The target is a beta-hydroxyacyl-ACP dehydratase from Verrucomicrobiota.

Target sequence: MDPVSLGLPHRDPFVFVDRVVDLQPGESARGEKVFSPDDPMFRGHFPGDPLVPGVILTEALAQMAGIAGGGDGRRFLLSAIRSMKFPSGARPEQLVDLQARRTGAMGGLWMFDVSARVGETVVAEGQVVLNEVTA

Starting binder: SVKMKQYAVTLEEAKKFLMELAEVDKDFDKSVDIEAMSPDEVKDGLTDYFMWDVEVDENNIVYVTVPVFN

A model of the two together, with the target as the first chain:
């Protein structure tokens, strides 16, 4: 499933979800990202030793959370990041599995438990809160 | 320009949200008894955990104010 078709508002060069492989609208989403070794960020992070920045993994997960919460014209902005941890790293050309599951909501504030994996190895996990906005 | 949006929720809804955070956040202080929180403790918790602008009125309605960008 194409993220743009599912309502992701982000566009190149700031799209960090390649494909959505499972979607339970309003509840959860799972998707995939492969980072290109030619991405300009790897010239600086780090020269000769490219590593996906933790903050970029966090943005990928926030985009996945927005897809999970999407539908009925809902749009979201990132409102808070809670307890995000990076126990291992992701590198270009690795398949990064992205998961988001809604764990709560208060008004238009939606909380998601998120994780990113390379194979069985967790490379990012934590919680994000998205704020539902009207067009 | 920055616009603000305010959500008005019950004390019970705000406590439920904090309990939902506690279920998934491994860094959440397990000694905190959310069910027993006073209204001021709920206000302080939401402010401390999320840095939101939070007020509680005399009827125990919790107001959470967040920025909205166009």
């Amino acid at each position: 499933m194409d993220p743009v078709s599912l309502g992701l508002p982000h566009r190149d060069p700031f799209v960090f979800v390649d494909r959505v492989v499972d979607l339970q609208p309003g509840e959860s989403a799972r998707g995939e990202k492969v980072f290109s070794p030619d991405d300009p960020m790897f010239r600086g992070h780090f020269p000769g030793d490219p590593l996906v920045p933790g903050v970029i993994l966090t943005e990928a997960l926030a985009q996945m959370a927005g897809i999970a919460g999407g539908g009925d014209g809902r749009r979201f902005l990132l409102s808070a990041i809670r307890s995000m941890k990076f126990p291992s790293g992701a590198r270009p050309e690795q398949l990064v599995d992205l998961q988001a599951r809604r764990t709560g909501a208060m008004g238009g504030l939606w909380m998601f438990d998120v994780s990113a994996r390379v194979g069985e190895t967790v490379v990012a996990e934590g919680q994000v809160v998205l704020n539902e906005v009207t067009a | 320009s920055v616009k603000m949006k305010q959500y008005a929720v019950t004390l019970e809804e705000a406590k439920k949200f904090l309990m939902e955070l506690a279920e998934v956040d491994k860094d959440f202080d397990k000694s905190v008894d959310i069910e027993a929180m006073s209204p001021d403790e709920v206000k302080d918790g939401l402010t401390d955990y999320f840095m939101w602008d939070v007020e509680v009125d005399e009827n125990n309605i919790v107001y959470v104010t967040v920025p909205v960008f166009n």

Every structure and every effect on binding described here is predicted by computation, not measured.

## Candidate 1: Leu46

Changing the binder's leucine 46 to valine, in helix 2, is predicted to make it bind worse. Leu46 rests against target Met106, whereas the variant cannot be placed reliably on the target. The shorter, beta-branched valine may reach less well or suit the helix poorly. The starting design remains the incumbent.

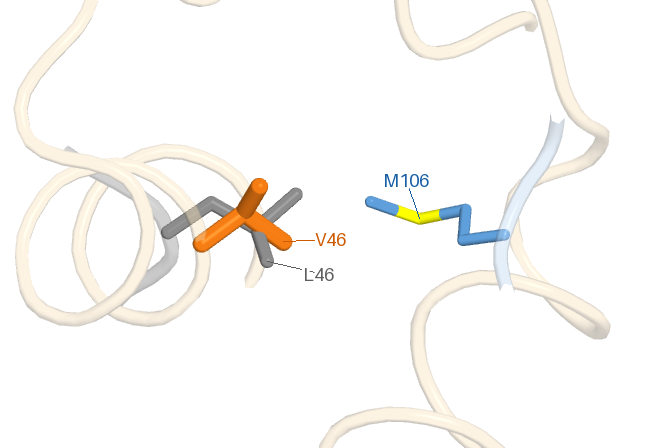
Leucine 46 to valine, overlaid on the earlier pose, with the old side chain gray, the new one orange and target Met106 blue. These views use one predicted model apiece and draw its polar contacts as dashes; some don't hold up in repeat predictions, and the text doesn't count them.

## Candidate 2: Phe69

Phenylalanine 69 to glutamate, in the binder's tail, outperforms the incumbent in silico and is carried forward. Phe69 only grazes target Leu77, while Glu69 packs against it. Glutamate may lay its methylene groups on the leucine and leave its charge in water.

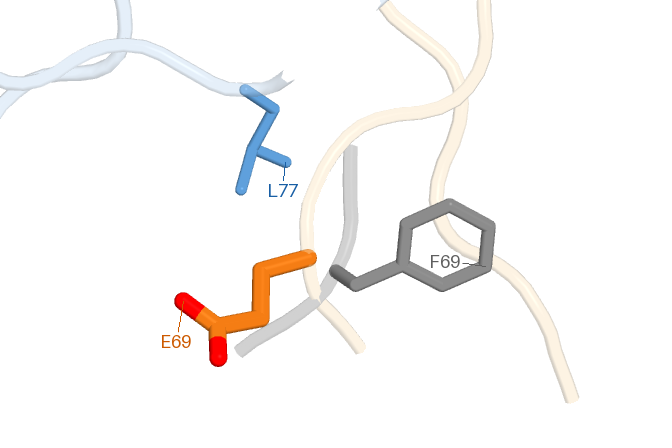
Phenylalanine 69 to glutamate, beside target Leu77.

## Candidate 3: Leu21

In helix 1, leucine 21 to valine is strongly disfavored by the calculation. Leu21 lies against target Arg82 and Met111, and with valine no dependable binding arrangement emerges. Valine is probably too short to span the two.

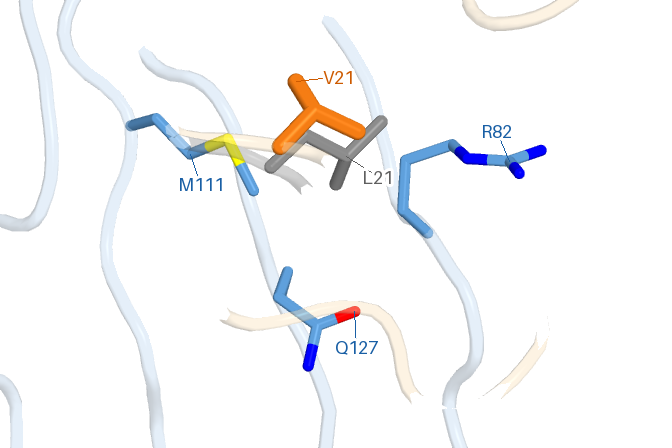
Leucine 21 to valine, with target Arg82, Met111 and Gln127.

## Candidate 4: Pro67

Proline 67 to phenylalanine, in strand 3, leaves predicted binding about the same. The backbone hydrogen bond to target Asn131 survives, and the ring adds packing on target Leu77 without evident benefit. Proline stays.

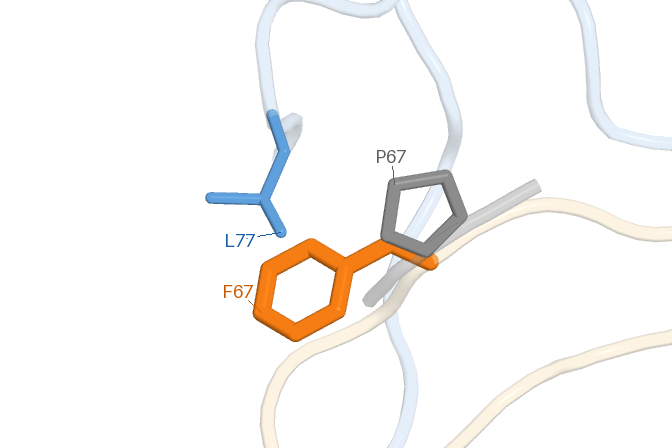
Proline 67 to phenylalanine, beside target Leu77.

## Candidate 5: Glu20 and Gly45

Glutamate 20 to aspartate and glycine 45 to alanine are together expected to help, and both enter the incumbent. In helix 1, Asp20 meets target Thr103 and Gly104 as Glu20 does, while position 45 has no lasting target contact with either residue. The contacts do not explain the gain. Alanine may steady helix 2, but its effect is not isolated.

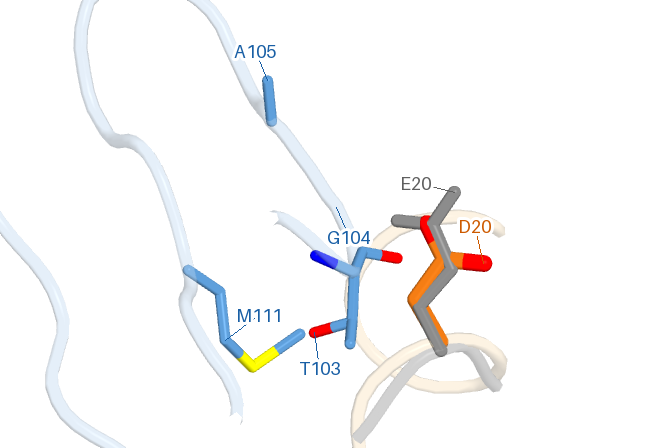
Glutamate 20 to aspartate, with target Thr103, Gly104, Ala105 and Met111.

## Candidate 6: Tyr7 and Val68

With tyrosine 7 to phenylalanine and valine 68 to aspartate, the modelled interaction gets stronger, and both are kept. In strand 1, Phe7 gives up tyrosine's hydrogen bonds to target Asn131 and Glu132, and packs against target Gly108, Leu109 and Glu132. In the tail, Asp68 retains contact with target Val133 and adds hydrogen bonds to the backbone and side chain of target Thr134. These may outweigh the lost bonds, although either substitution could contribute.

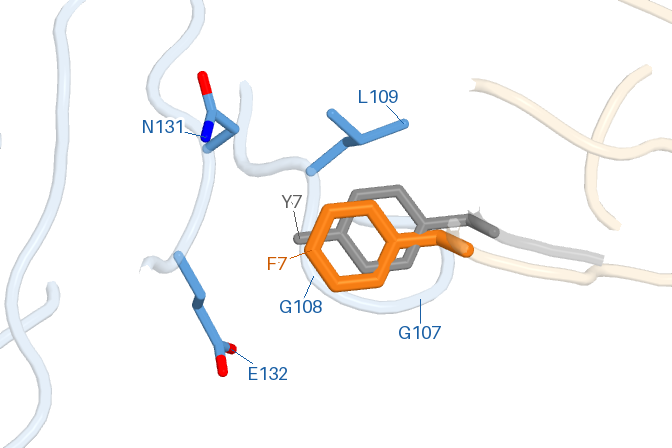
Tyrosine 7 to phenylalanine, with target Gly107, Gly108, Leu109, Asn131 and Glu132.

## Candidate 7: Lys5 and Phe28

The candidate combining lysine 5 to glutamate with phenylalanine 28 to tyrosine underperforms badly in silico. Glu5, in strand 1, turns a glancing contact with target Thr134 into a hydrogen bond, but loop residue 28 loses its faint contact with target Arg82. Binder Leu21 and Trp52 also part from target Arg82 and Met106, respectively. The lost packing may cost more than the new bond returns.

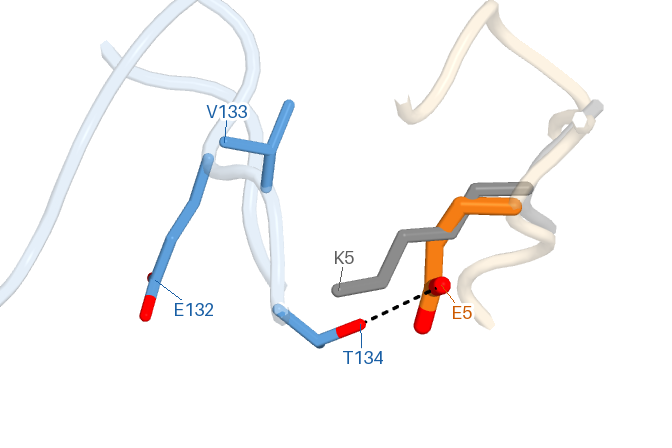
Lysine 5 to glutamate, with target Glu132, Val133 and Thr134.

## Candidate 8: Lys5 and Phe7

Lysine 5 to glutamine, paired with phenylalanine 7 to tyrosine, is neutral in the calculation and is not adopted. Both new side chains form hydrogen bonds to the backbone of target Glu132, which their predecessors lack. Such bonds may merely replace bonds to water.

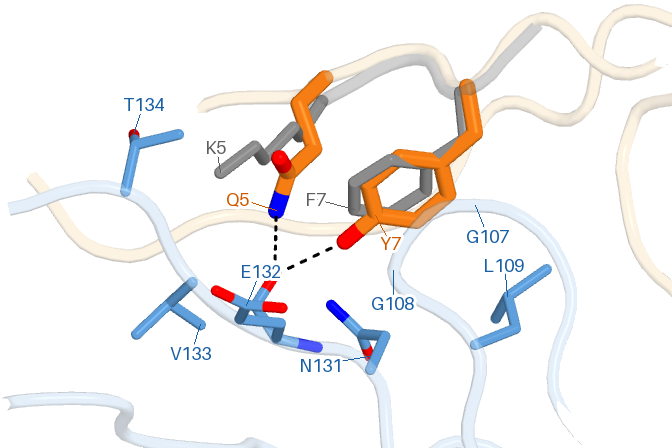
Phenylalanine 7 to tyrosine and lysine 5 to glutamine, with target Gly107 to Leu109 and Asn131 to Thr134.

## Candidate 9: Ala14 and Phe17

Alanine 14 to isoleucine and phenylalanine 17 to leucine, both in helix 1, are expected to hurt severely. In the incumbent, Ala14 brushes target Met106 and Phe17 covers target Gly104, Ala105, Met106 and Met111. The variant's position on the target is uncertain. Crowding by isoleucine, loss of the broad ring, or both could be responsible.

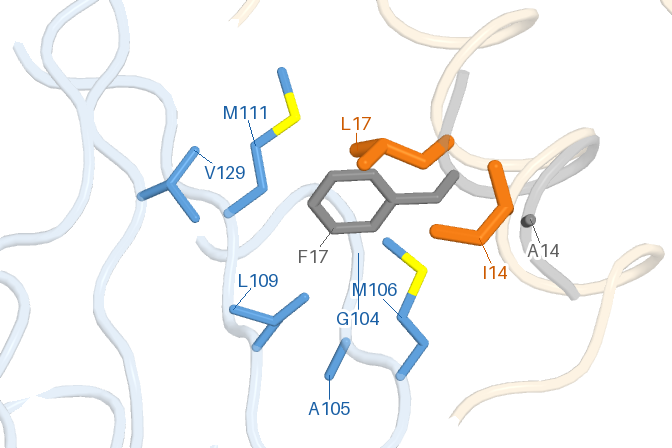
Phenylalanine 17 to leucine and alanine 14 to isoleucine, with target Gly104 to Met106, Leu109, Met111 and Val129.

## Candidate 10: Tyr49

Predicted binding hardly moves with tyrosine 49 to leucine, in helix 2. Tyr49 packs against target Arg82 and hydrogen-bonds to it through the binder backbone, whereas Leu49 only skims it. New packing of binder Phe50 on target Ala80 may compensate. The incumbent keeps tyrosine.

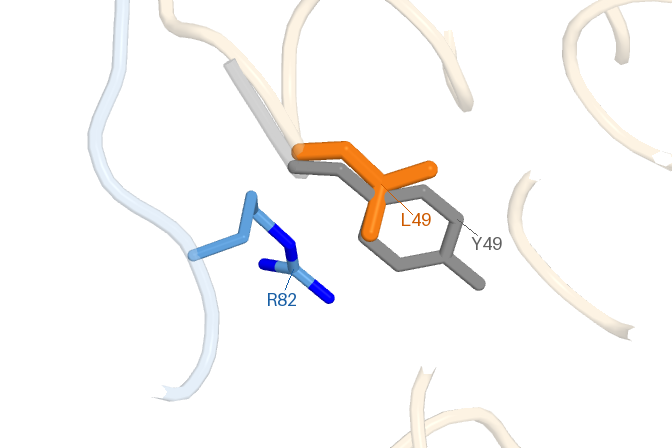
Tyrosine 49 to leucine, beside target Arg82.

## Candidate 11: Val32

Valine 32 to isoleucine roughly ties with the incumbent in silico and is set aside. Neither side chain at this loop position stays in contact with the target, so the extra carbon presumably adds nothing to the interface.

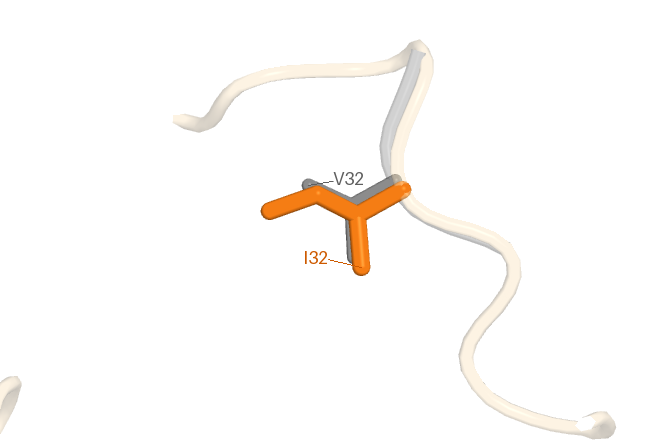
Valine 32 to isoleucine, with no target residue near enough to draw.

## Candidate 12: Asp40

The calculation is indifferent to aspartate 40 to asparagine, in helix 2. Neither residue engages the target consistently, which suggests that this charge matters little to the interface. Aspartate remains.

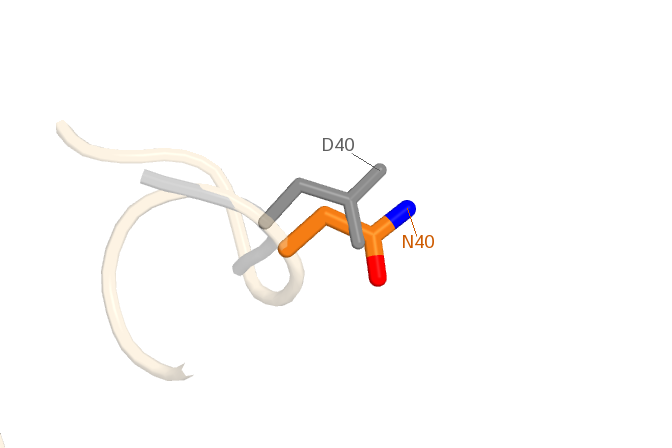
Aspartate 40 to asparagine, with no target residue close enough to show.

## Candidate 13: Asp25

With aspartate 25 to arginine, the modelled interaction gets far weaker. Asp25, in the loop after helix 1, forms a salt bridge with target Arg82 and a hydrogen bond with target Ser83. Arg25 loses both and brings a positive charge against Arg82. Repulsion probably unsettles the neighborhood, since binder Val24 also loses its backbone hydrogen bond to target Gln127.

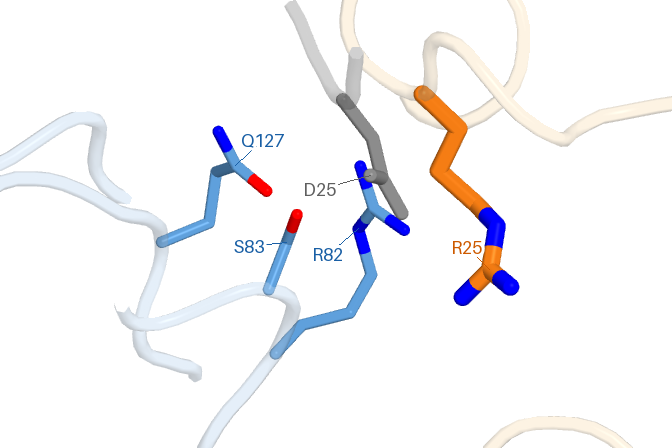
Aspartate 25 to arginine, with target Arg82, Ser83 and Gln127.

## Candidate 14: Asp27 and Leu46

A candidate carrying aspartate 27 to asparagine and leucine 46 to isoleucine is predicted to bind much worse. In the loop, neutral Asn27 forfeits the salt bridge to target Lys85 and the hydrogen bond to target Ser83. Ile46 still meets target Met106, but binder Phe50 and Trp52 lose their packing on target Arg82 and Met106, respectively. The missing charge and beta-branching in helix 2 are both plausible causes.

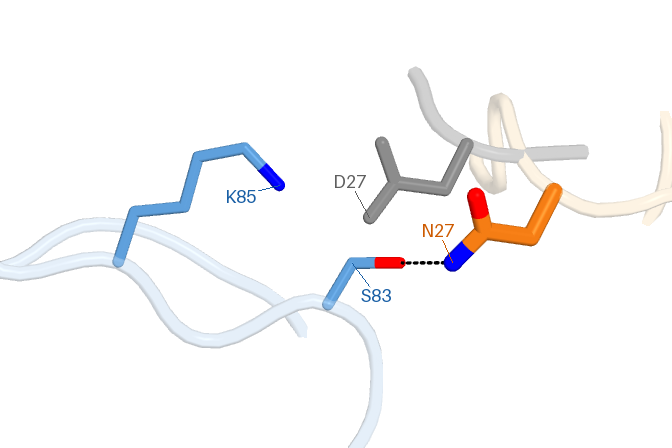
Aspartate 27 to asparagine, with target Ser83 and Lys85.

## Candidate 15: Glu13

Glutamate 13 to arginine, in helix 1, is expected neither to help nor to hurt. Arg13 lies against target Met106, which Glu13 scarcely reaches, but ordering a flexible side chain may offset that gain. The incumbent stands.

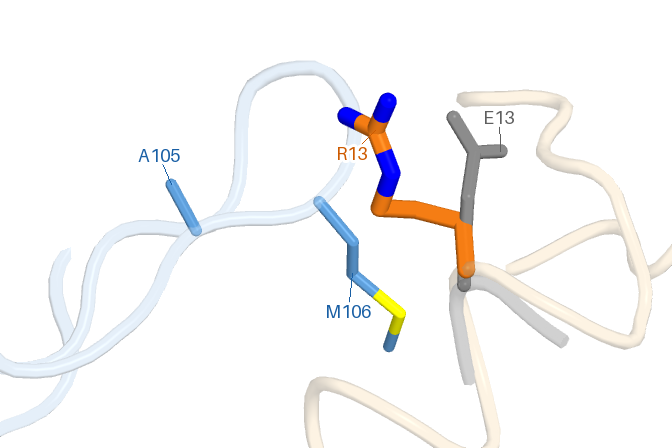
Glutamate 13 to arginine, with target Ala105 and Met106.

## Candidate 16: Leu21 and Asp68

The calculation disfavors leucine 21 to phenylalanine combined with aspartate 68 to serine. Phe21 keeps leucine's partners, target Arg82 and Met111. Ser68 still touches target Val133 but lacks the hydrogen bonds to target Thr134, and binder Asp27 loses its links to target Ser83 and Lys85. These polar losses may explain the decline, which cannot be assigned to either substitution alone.

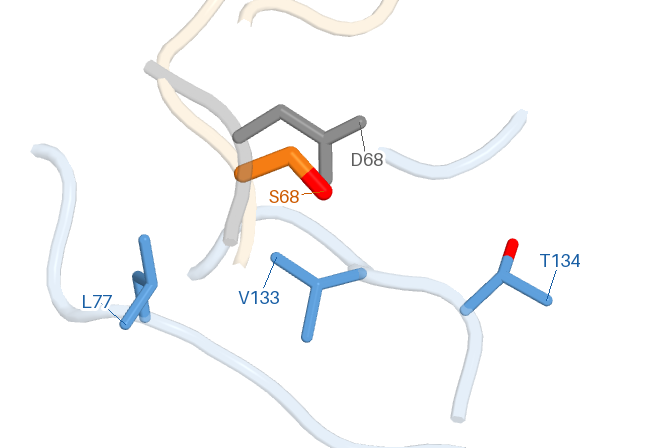
Aspartate 68 to serine, with target Leu77, Val133 and Thr134.

## Candidate 17: Asp27 and Phe50

Together, aspartate 27 to serine and phenylalanine 50 to serine underperform in silico by a wide margin. Ser27 loses the bonds to target Ser83 and Lys85. In helix 2, Phe50 packs against target Arg82 and Val129, whereas Ser50 only brushes Arg82. Either the lost charge or the lost ring could be costly.

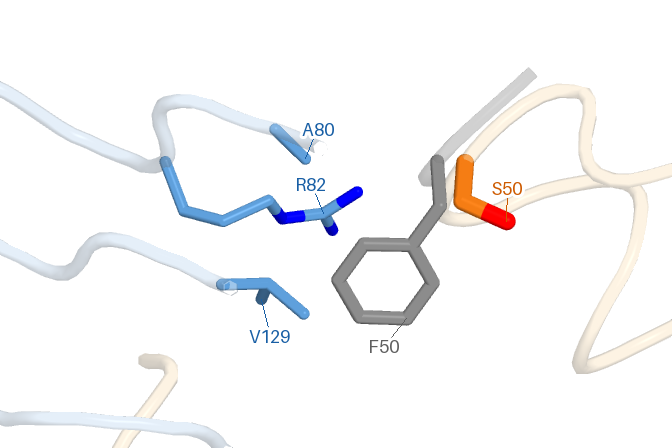
Phenylalanine 50 to serine, with target Ala80, Arg82 and Val129.

## Candidate 18: Met51

Methionine 51 to glycine is favored by the calculation and joins the incumbent. Neither residue holds a target contact, so the effect is probably indirect. Glycine may ease the turn after helix 2: binder Phe50 gains packing on target Ala80 and binder Asp68 on target Thr134, although binder Asp27 loses its hydrogen bond to target Ser83.

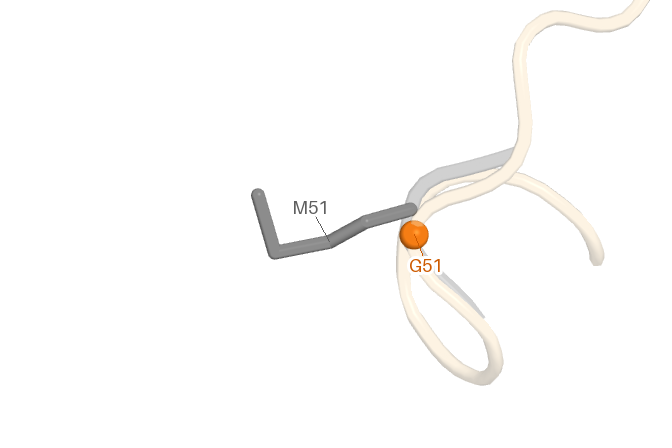
Methionine 51 to glycine, with no target residue near enough to appear.

## The resulting design

Candidate 18 is the best design overall, predicted to bind far better than the start and with a confidently modelled interface. It carries the new residues Phe7, Asp20, Ala45, Gly51, Asp68 and Glu69.

Final binder: SVKMKQFAVTLEEAKKFLMDLAEVDKDFDKSVDIEAMSPDEVKDALTDYFGWDVEVDENNIVYVTVPDEN

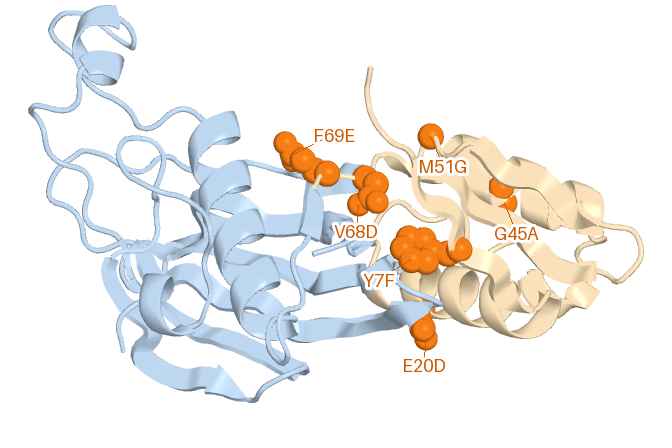
The final complex, with the target pale blue, the binder pale orange and side chains that differ from the start as orange spheres.

## What the target wants

The predictions favor a binder that covers the target's strands around Met106, Leu109, Met111 and Val129 with hydrophobic side chains. These are aromatic at binder positions 7, 17, 50 and 52, with leucines at 21 and 46 and valines at 9 and 24.

Beside this patch, they favor complementary charges: binder Asp25, Lys26 and Asp27 face target Arg82, Glu125 and Lys85, respectively. Near the binder's tail, the backbone at position 67 bonds to target Asn131, Asp68 bonds to target Thr134, and glutamate is preferred to phenylalanine at 69. Glycine is favored over methionine at binder position 51 despite having no steady partner.

The calculations argue against valine at binder position 21 or 46 and against arginine at 25. Designs that remove the ring at 17 or 50, or the charge at 27, also fare much worse, though that evidence comes from paired substitutions. Extra contacts at positions 5, 13 and 67 bring no predicted improvement in the candidates tried, so preserving the central packing and charge pairs appears to matter more than adding contacts around them.